# Nanobody variants against a Campylobacter excisionase-family domain

A tryptophan, the only one in the target, lay in a helix at the site modelled for this nanobody. The target was an excisionase-family DNA-binding domain from Campylobacter.

Target sequence: MKIIKKLQKDGSFKEQTFYSVDEVAKMHSVTHTTVRLWISKGILKSIKLGKGYYMSKETILDFQKTDGLS

Starting nanobody sequence: QVQLVESGGGLVQAGGSLRLSCAASGSISSSWAMGWYRQAPGKQREVVATSVSDYPDLYADSVKGRFTISRDNDKNTVDLQMNNLKPEDTADYYCRAIKFLPNGIAYSYWGQGTQVTVSS

In silico complex, binder last:
């Protein structure tokens, strides 16, 4: 988990939380390969931080709203 | 087949507390996520909190520090402790059990919901 503080126009800071591929795999009980597949398909929006890919908390919560097939 | 039944909703004054409970009929693997969702009138449904056994629980920013999700796999329940309630927390609250798939489509069971009203 990484926390980035972004300066807002009003002078305050907003924290953004980012999660690694490994953390997202654990959150969803899937493999690293599955999470990488989700990123490659554009299902999860990611950013590169150093050598790794990270997903924002907002991206993850939006993904978790998906409905499956009944 | 799994059925989810929510309970514990009601009317509460701002600053008060409620505990929601969700009971599952049938066994849900620990690999399934459990979550609480809410929908206020005229708004889209949003994630409130989700819990899985392999990672710390996730909370929407609007409820972080006030709400606590807890899961008991032996009792097949997931609870939501809601403290310091605000009028903005007024919504129908839904329990969900979720299985995520490699193709990104989740499938899930939903409860029928329990209403929470927070008066000022």
């Amino acid at each position: 988990m990484k926390i980035i503080k972004k300066l807002q126009k009003d002078g305050s800071f907003k924290e953004q939380t980012f999660y690694s591929v490994d953390e997202v795999a654990k959150m969803h009980s899937v493999t690293h390969t599955t999470v990488r597949l989700w990123i490659s398909k554009g299902i999860l929006k990611s950013i590169k931080l150093g050598k790794g890919y990270y997903m924002s908390k907002e991206t993850i919560l939006d993904f978790q709203k998906t409905d499956g097939l009944s | 087949q799994v059925q989810l039944v929510e309970s514990g909703g009601g009317l509460v004054q701002a600053g008060g507390s409620l505990r929601l409970s969700c009971a599952a009929s049938g066994s849900i693997s620990s690999s399934w996520a459990m979550g609480w969702y809410r929908q206020a009138p005229g708004k889209q449904r949003e994630v409130v909190a989700t819990s899985v056994s392999d990672y710390p629980d996730l909370y929407a920013d609007s409820v972080k520090g006030r709400f606590t999700i807890s899961r008991d796999n032996d009792k097949n329940t997931v609870d939501l402790q809601m403290n310091n309630l605000k009028p903005e927390d007024t919504a129908d609250y839904y329990c969900r059990a979720i299985k995520f798939l490699p193709n990104g489509i989740a499938y899930s069971y939903w409860g029928q919901g329990t209403q929470v009203t927070v008066s000022s």

All structures and outcomes described here were predicted by computation, and none was measured. Numbering runs sequentially along each chain and follows no antibody scheme. Each variant was made from the running best, initially the starting nanobody, and compared with it.

## 1. Variant S31D/P102E

Binder S31 in CDR1 and P102 in CDR3 made backbone hydrogen bonds to target S29 and W38, respectively. Making both acidic was predicted to be severely damaging, and the pair was discarded. No reliable binding mode emerged, and neither replacement could be blamed alone.

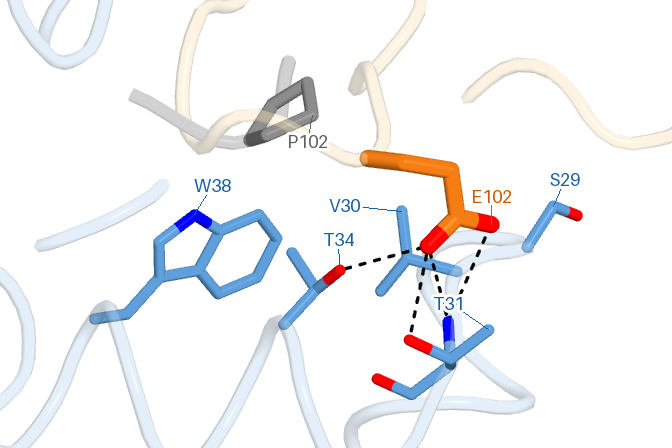
P102E near target S29, T34 and W38, with the old side chain gray, the new one orange and target residues blue. Here and below, any dashes link polar atoms that lie close in one sampled model; the discussion ignores those that don't recur across predictions.

## 2. Variant V52L/P102E

The same glutamate was paired with leucine at binder V52, a CDR2 residue resting against target M27. Predicted binding was greatly reduced, so the start remained the running best. The complex could not be modelled with confidence. Suspicion fell on the recurring P102E, although it was never tested alone.

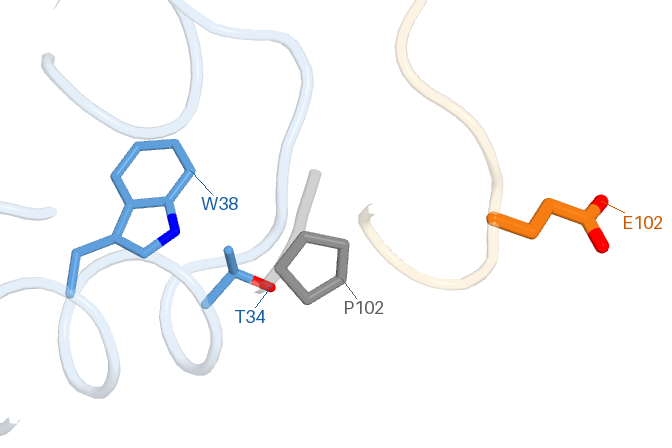
P102E beside target T34 and W38, superposed on the earlier pose.

## 3. Variant F100H/G104M

In CDR3, binder F100 nestled against target H28, W38, F63 and Q64, while binder G104 grazed target W38, I43, F63 and T66. The replacements were predicted to be very harmful and were dropped. The binder's placement became uncertain. Histidine may have been too polar for this aromatic cluster, or methionine too bulky for a glycine position.

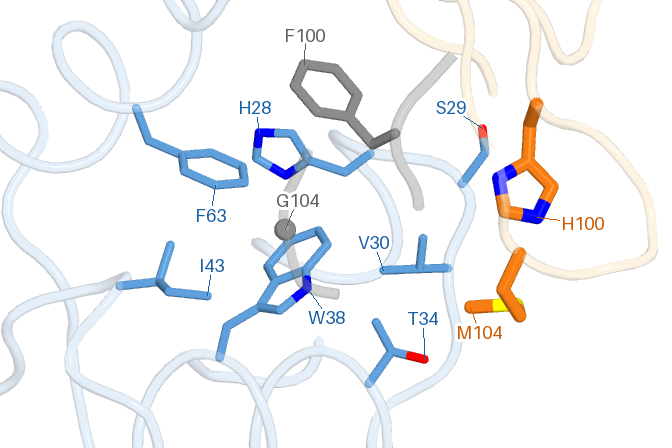
F100H/G104M overlaid on the earlier pose, near target H28, W38, I43 and F63.

## 4. Variant F100K

Here the only change put lysine in place of the binder ring that met target H28, W38, F63 and Q64. Predicted binding was sharply reduced, and phenylalanine stayed. Although no dependable pose remained, the loss could be assigned to this position. Exchanging a ring for a charge among aromatic neighbours was probably costly.

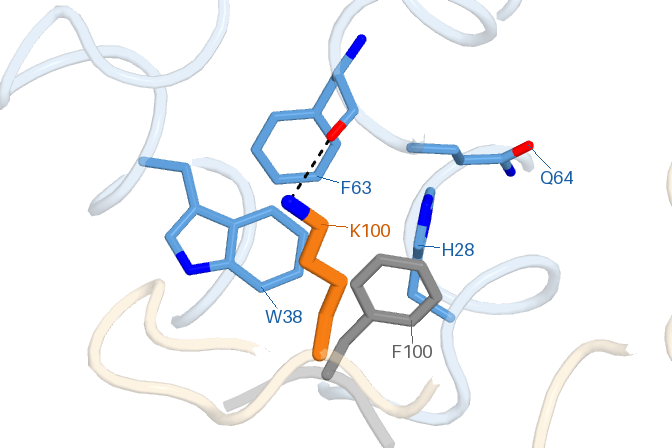
F100K among target H28, W38, F63 and Q64.

## 5. Variant F100Q/A106Y

Glutamine replaced binder F100 at the aromatic cluster, and tyrosine replaced binder A106, whose backbone bonded to that of target G68. Predicted to be highly damaging, the pair was set aside. No convincing complex formed. Loss of the phenylalanine ring was a plausible cause, though added bulk at 106 may have contributed.

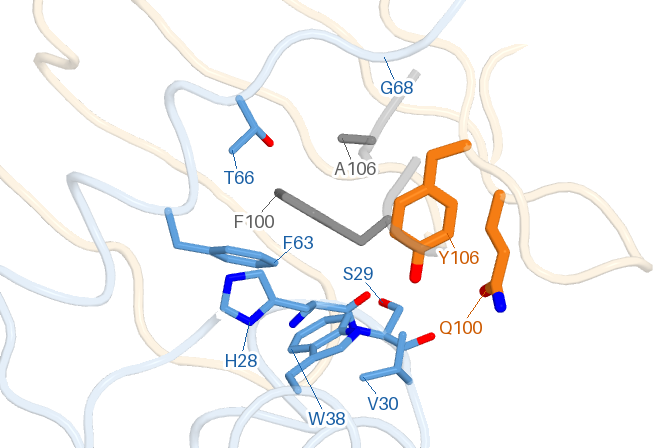
F100Q/A106Y superposed on the earlier pose, with target H28, W38, F63 and G68.

## 6. Variant V52I/Y55T

Binder V52 touched target M27, while binder Y55, also in CDR2, lay against target Y19, E23, K26 and M27 and hydrogen-bonded to E23. The variant was rejected because predicted binding was much reduced. Its contacts could not be assigned, but threonine was probably too short to cover the surface that tyrosine had.

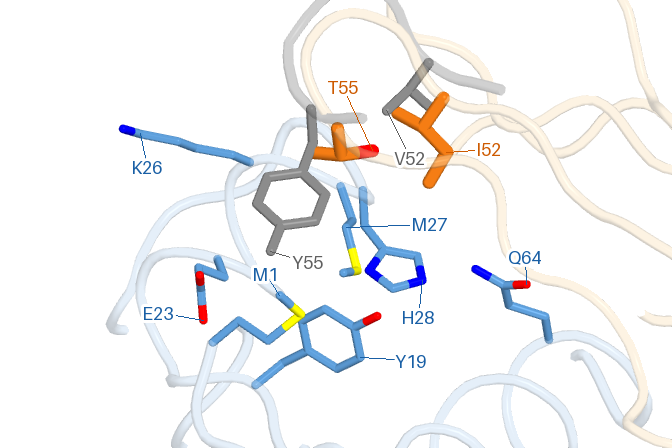
V52I/Y55T facing target Y19, E23, K26 and M27.

## 7. Variant D54I/L58Y

Within CDR2, binder D54 only brushed target K26 and S29, and binder L58 contacted target M27. Replacing both was predicted to be very harmful, and neither change was kept. With no trustworthy pose, the contacts offered no explanation.

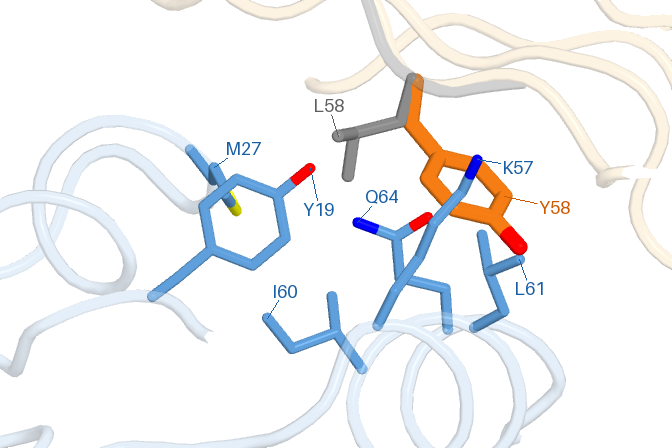
L58Y overlaid on the earlier pose, near target Y19, M27, K57, I60 and L61.

## 8. Variant F100T/A106E

Binder F100, beside the target's aromatic residues, became threonine, and binder A106, backbone-bonded to target G68, became glutamate. Predicted binding was heavily reduced, leaving the running best as it was. The binding mode was unresolved, but the result fitted a preference for a large nonpolar ring at 100.

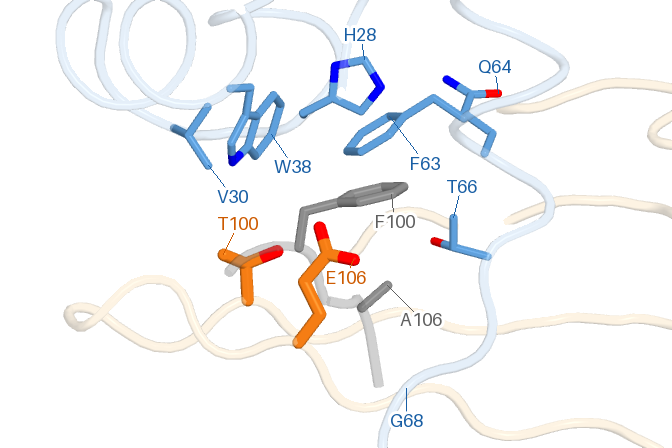
F100T/A106E superposed on the earlier pose, with target H28, W38, F63 and G68.

## 9. Variant V52F

Binder V52, which leaned on target M27, was enlarged to phenylalanine. This replacement was predicted to be strongly advantageous, and the variant became the running best.

The ring kept target M27 and also reached Q64, probably filling space that valine had left open. Elsewhere, binder S53 gained a hydrogen bond to target S29 and binder L58 met target Y19, although binder F100 lost its packing against target W38.

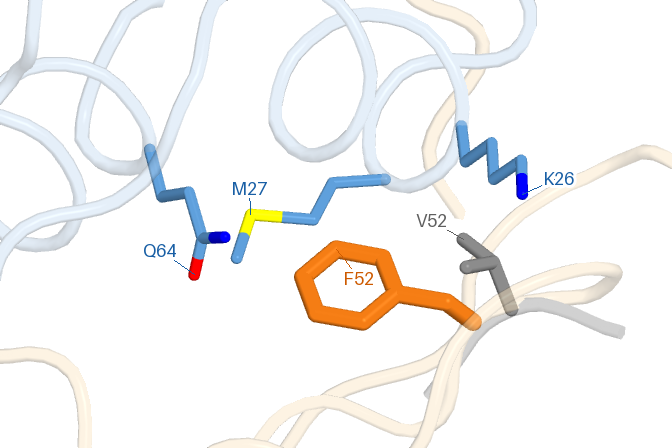
V52F beside target K26, M27 and Q64.

## 10. Variant L58H/F100H

Binder L58 now lay against target Y19, K57 and L61, and binder F100 against target H28, F63 and Q64. Histidine at both positions was predicted to be severely damaging and was not retained. The nanobody could no longer be placed reliably, perhaps because polar rings suited these largely hydrophobic patches poorly.

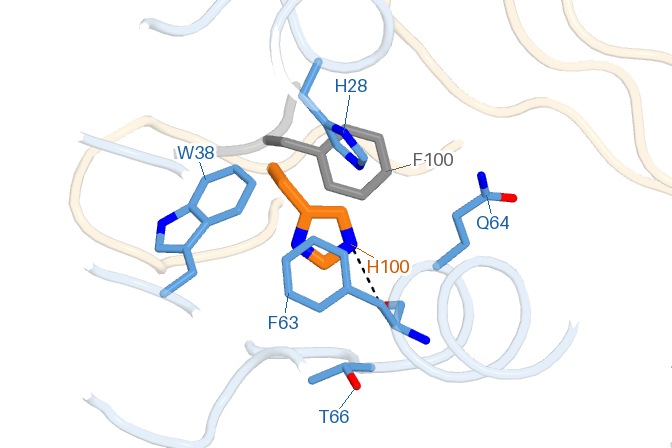
F100H among target H28, W38, F63 and Q64.

## 11. Variant F52M/Y107L

Binder F52 spanned target M27 and Q64, while Y107 in CDR3 touched target S70. With methionine and leucine in their places, predicted binding was greatly reduced, so both rings stayed.

Binder M52 held target M27 but not Q64, binder L107 contacted target L69, and the bond from binder S53 to target S29 disappeared. This partial reversal of variant 9 suggested that the ring at 52 mattered, though Y107L could have shared the blame.

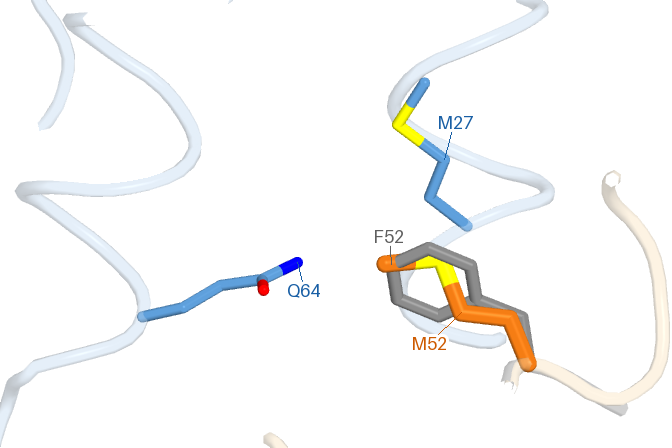
F52M with target M27 and Q64.

## 12. Variant A33N/D54S

Binder A33 in CDR1 had no steady target contact, and binder D54 merely skimmed target K26. Predicted binding was improved, and both replacements joined the running best.

Binder N33 hydrogen-bonded to the backbone of target M27, while binder S54 remained peripheral. Binder L58 traded target Y19 for I60, binder F100 regained target W38, and the backbone bond of binder A106 moved from target G68 to L69. Binder T50 lost its bond to target Q64. The new amide's bond was a plausible source of the gain, but neither replacement was isolated.

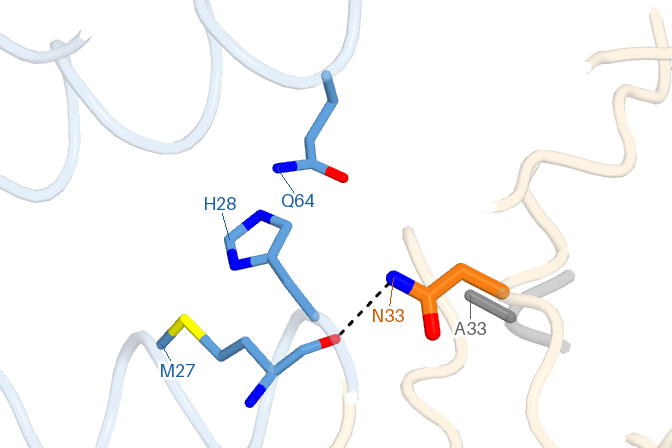
A33N near target M27, H28 and Q64.

## 13. Variant L58M/I105L

Binder L58 sat against target K57, I60 and L61, and I105 in CDR3 against target L69. These conservative replacements were predicted to be helpful together, and both were carried forward.

Binder M58 kept leucine's contacts and added target Y19 and M27, while binder L105 stayed on target L69. Binder N33 gained a bond to target Q64, binder F52 shifted from target Q64 to I60, and binder S54 formed a backbone bond with target K26. The backbone bond between binder S108 and target L69 was lost. Methionine's longer, flexible chain may have fitted this broad patch better, although the credit belonged to the pair.

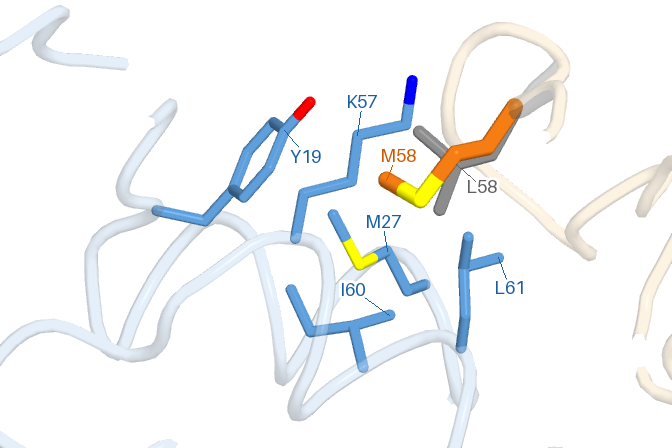
L58M among target Y19, M27, K57, I60 and L61.

## 14. Variant M58L/P102G

Binder M58, stretching from target Y19 and M27 to L61, reverted to leucine, and binder P102, backbone-bonded to target W38, became glycine. Predicted binding was essentially unchanged, and the running best stood.

Binder G102 preserved the bond, which needed no side chain. Binder L58 gave up target Y19 and M27, and other losses included the bond from binder N33 to target Q64. The contacts did not explain why this cost so little, and the result cautioned against crediting methionine alone in variant 13.

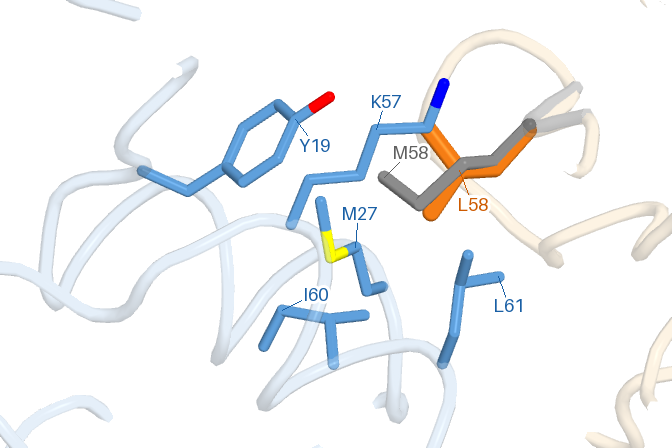
M58L with target Y19, M27, K57, I60 and L61.

## 15. Variant S54W

Binder S54 touched target K26, and their backbones shared a hydrogen bond. Tryptophan was predicted to be tolerated but brought no clear gain, so serine stayed. Both interactions persisted, suggesting that the large ring found room but no useful new partner.

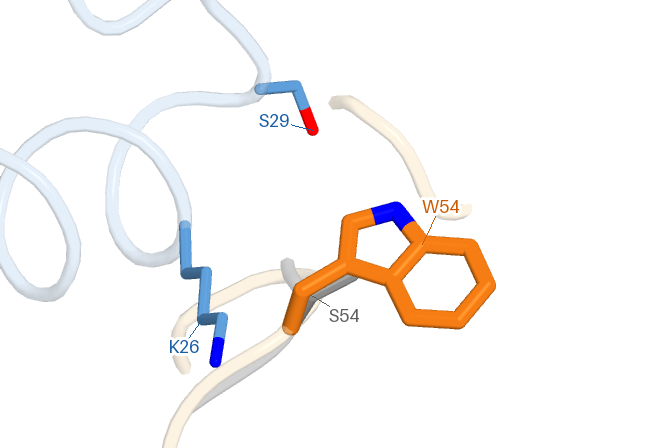
S54W beside target K26 and S29.

## 16. Variant Y55F/L105R

Binder Y55 covered target Y19, E23, K26 and M27 and bonded to E23, while binder L105 rested on target L69. The pair was predicted to be harmless but no better, and was not adopted.

Binder F55 kept the packing without the hydrogen bond, implying that the ring mattered more than the hydroxyl. Binder R105 still touched target L69, presumably through its aliphatic stem. Binder F52 also regained target Q64, and binder R45 lost a backbone bond to target K65.

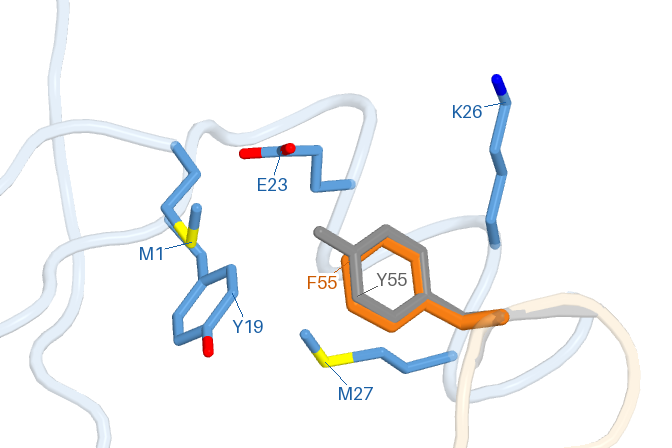
Y55F facing target Y19, E23, K26 and M27.

## What the predictions favored

The best design overall was variant 13, carrying A33N/V52F/D54S/L58M/I105L. Its predicted binding was greatly improved over the start, and its interface was modelled with confidence.

Final nanobody sequence: QVQLVESGGGLVQAGGSLRLSCAASGSISSSWNMGWYRQAPGKQREVVATSFSSYPDMYADSVKGRFTISRDNDKNTVDLQMNNLKPEDTADYYCRAIKFLPNGLAYSYWGQGTQVTVSS

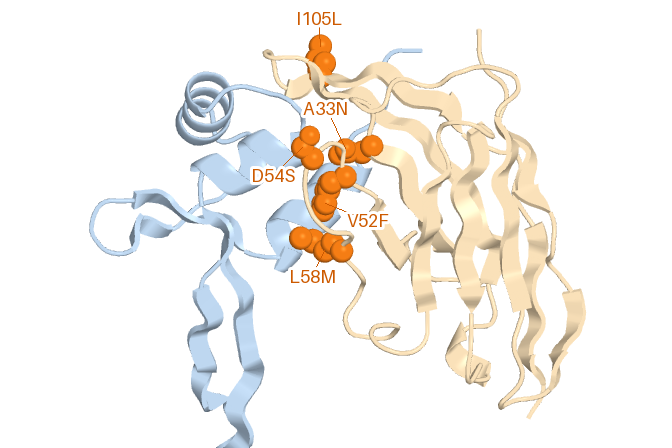
The final complex, with the target pale blue, the binder pale orange and side chains that differ from the start as orange spheres.

The predictions favored an interface built on aromatic binder residues: phenylalanine at 100 against target H28, W38 and F63, phenylalanine at 52 against target M27, and tyrosine or phenylalanine at 55 over target Y19, E23, K26 and M27. Around these, they favored methionine or leucine at binder 58 against target K57, I60 and L61. Asparagine at binder 33, introduced together with serine at 54, supplied hydrogen bonds to target M27 and Q64. Binder D61 also kept a salt bridge to target K57, and binder Y37 and R96 kept bonds to the target backbone, though none of these was varied.

Binder positions 54 and 105 allowed some variety, and 102 accepted glycine in a paired change. The predictions argued against polar or charged residues at binder 100, most directly lysine, and against a return to valine at 52. On the weaker evidence of paired replacements, they also disfavored glutamate at 102, histidine or tyrosine at 58, and removal of the ring at 55.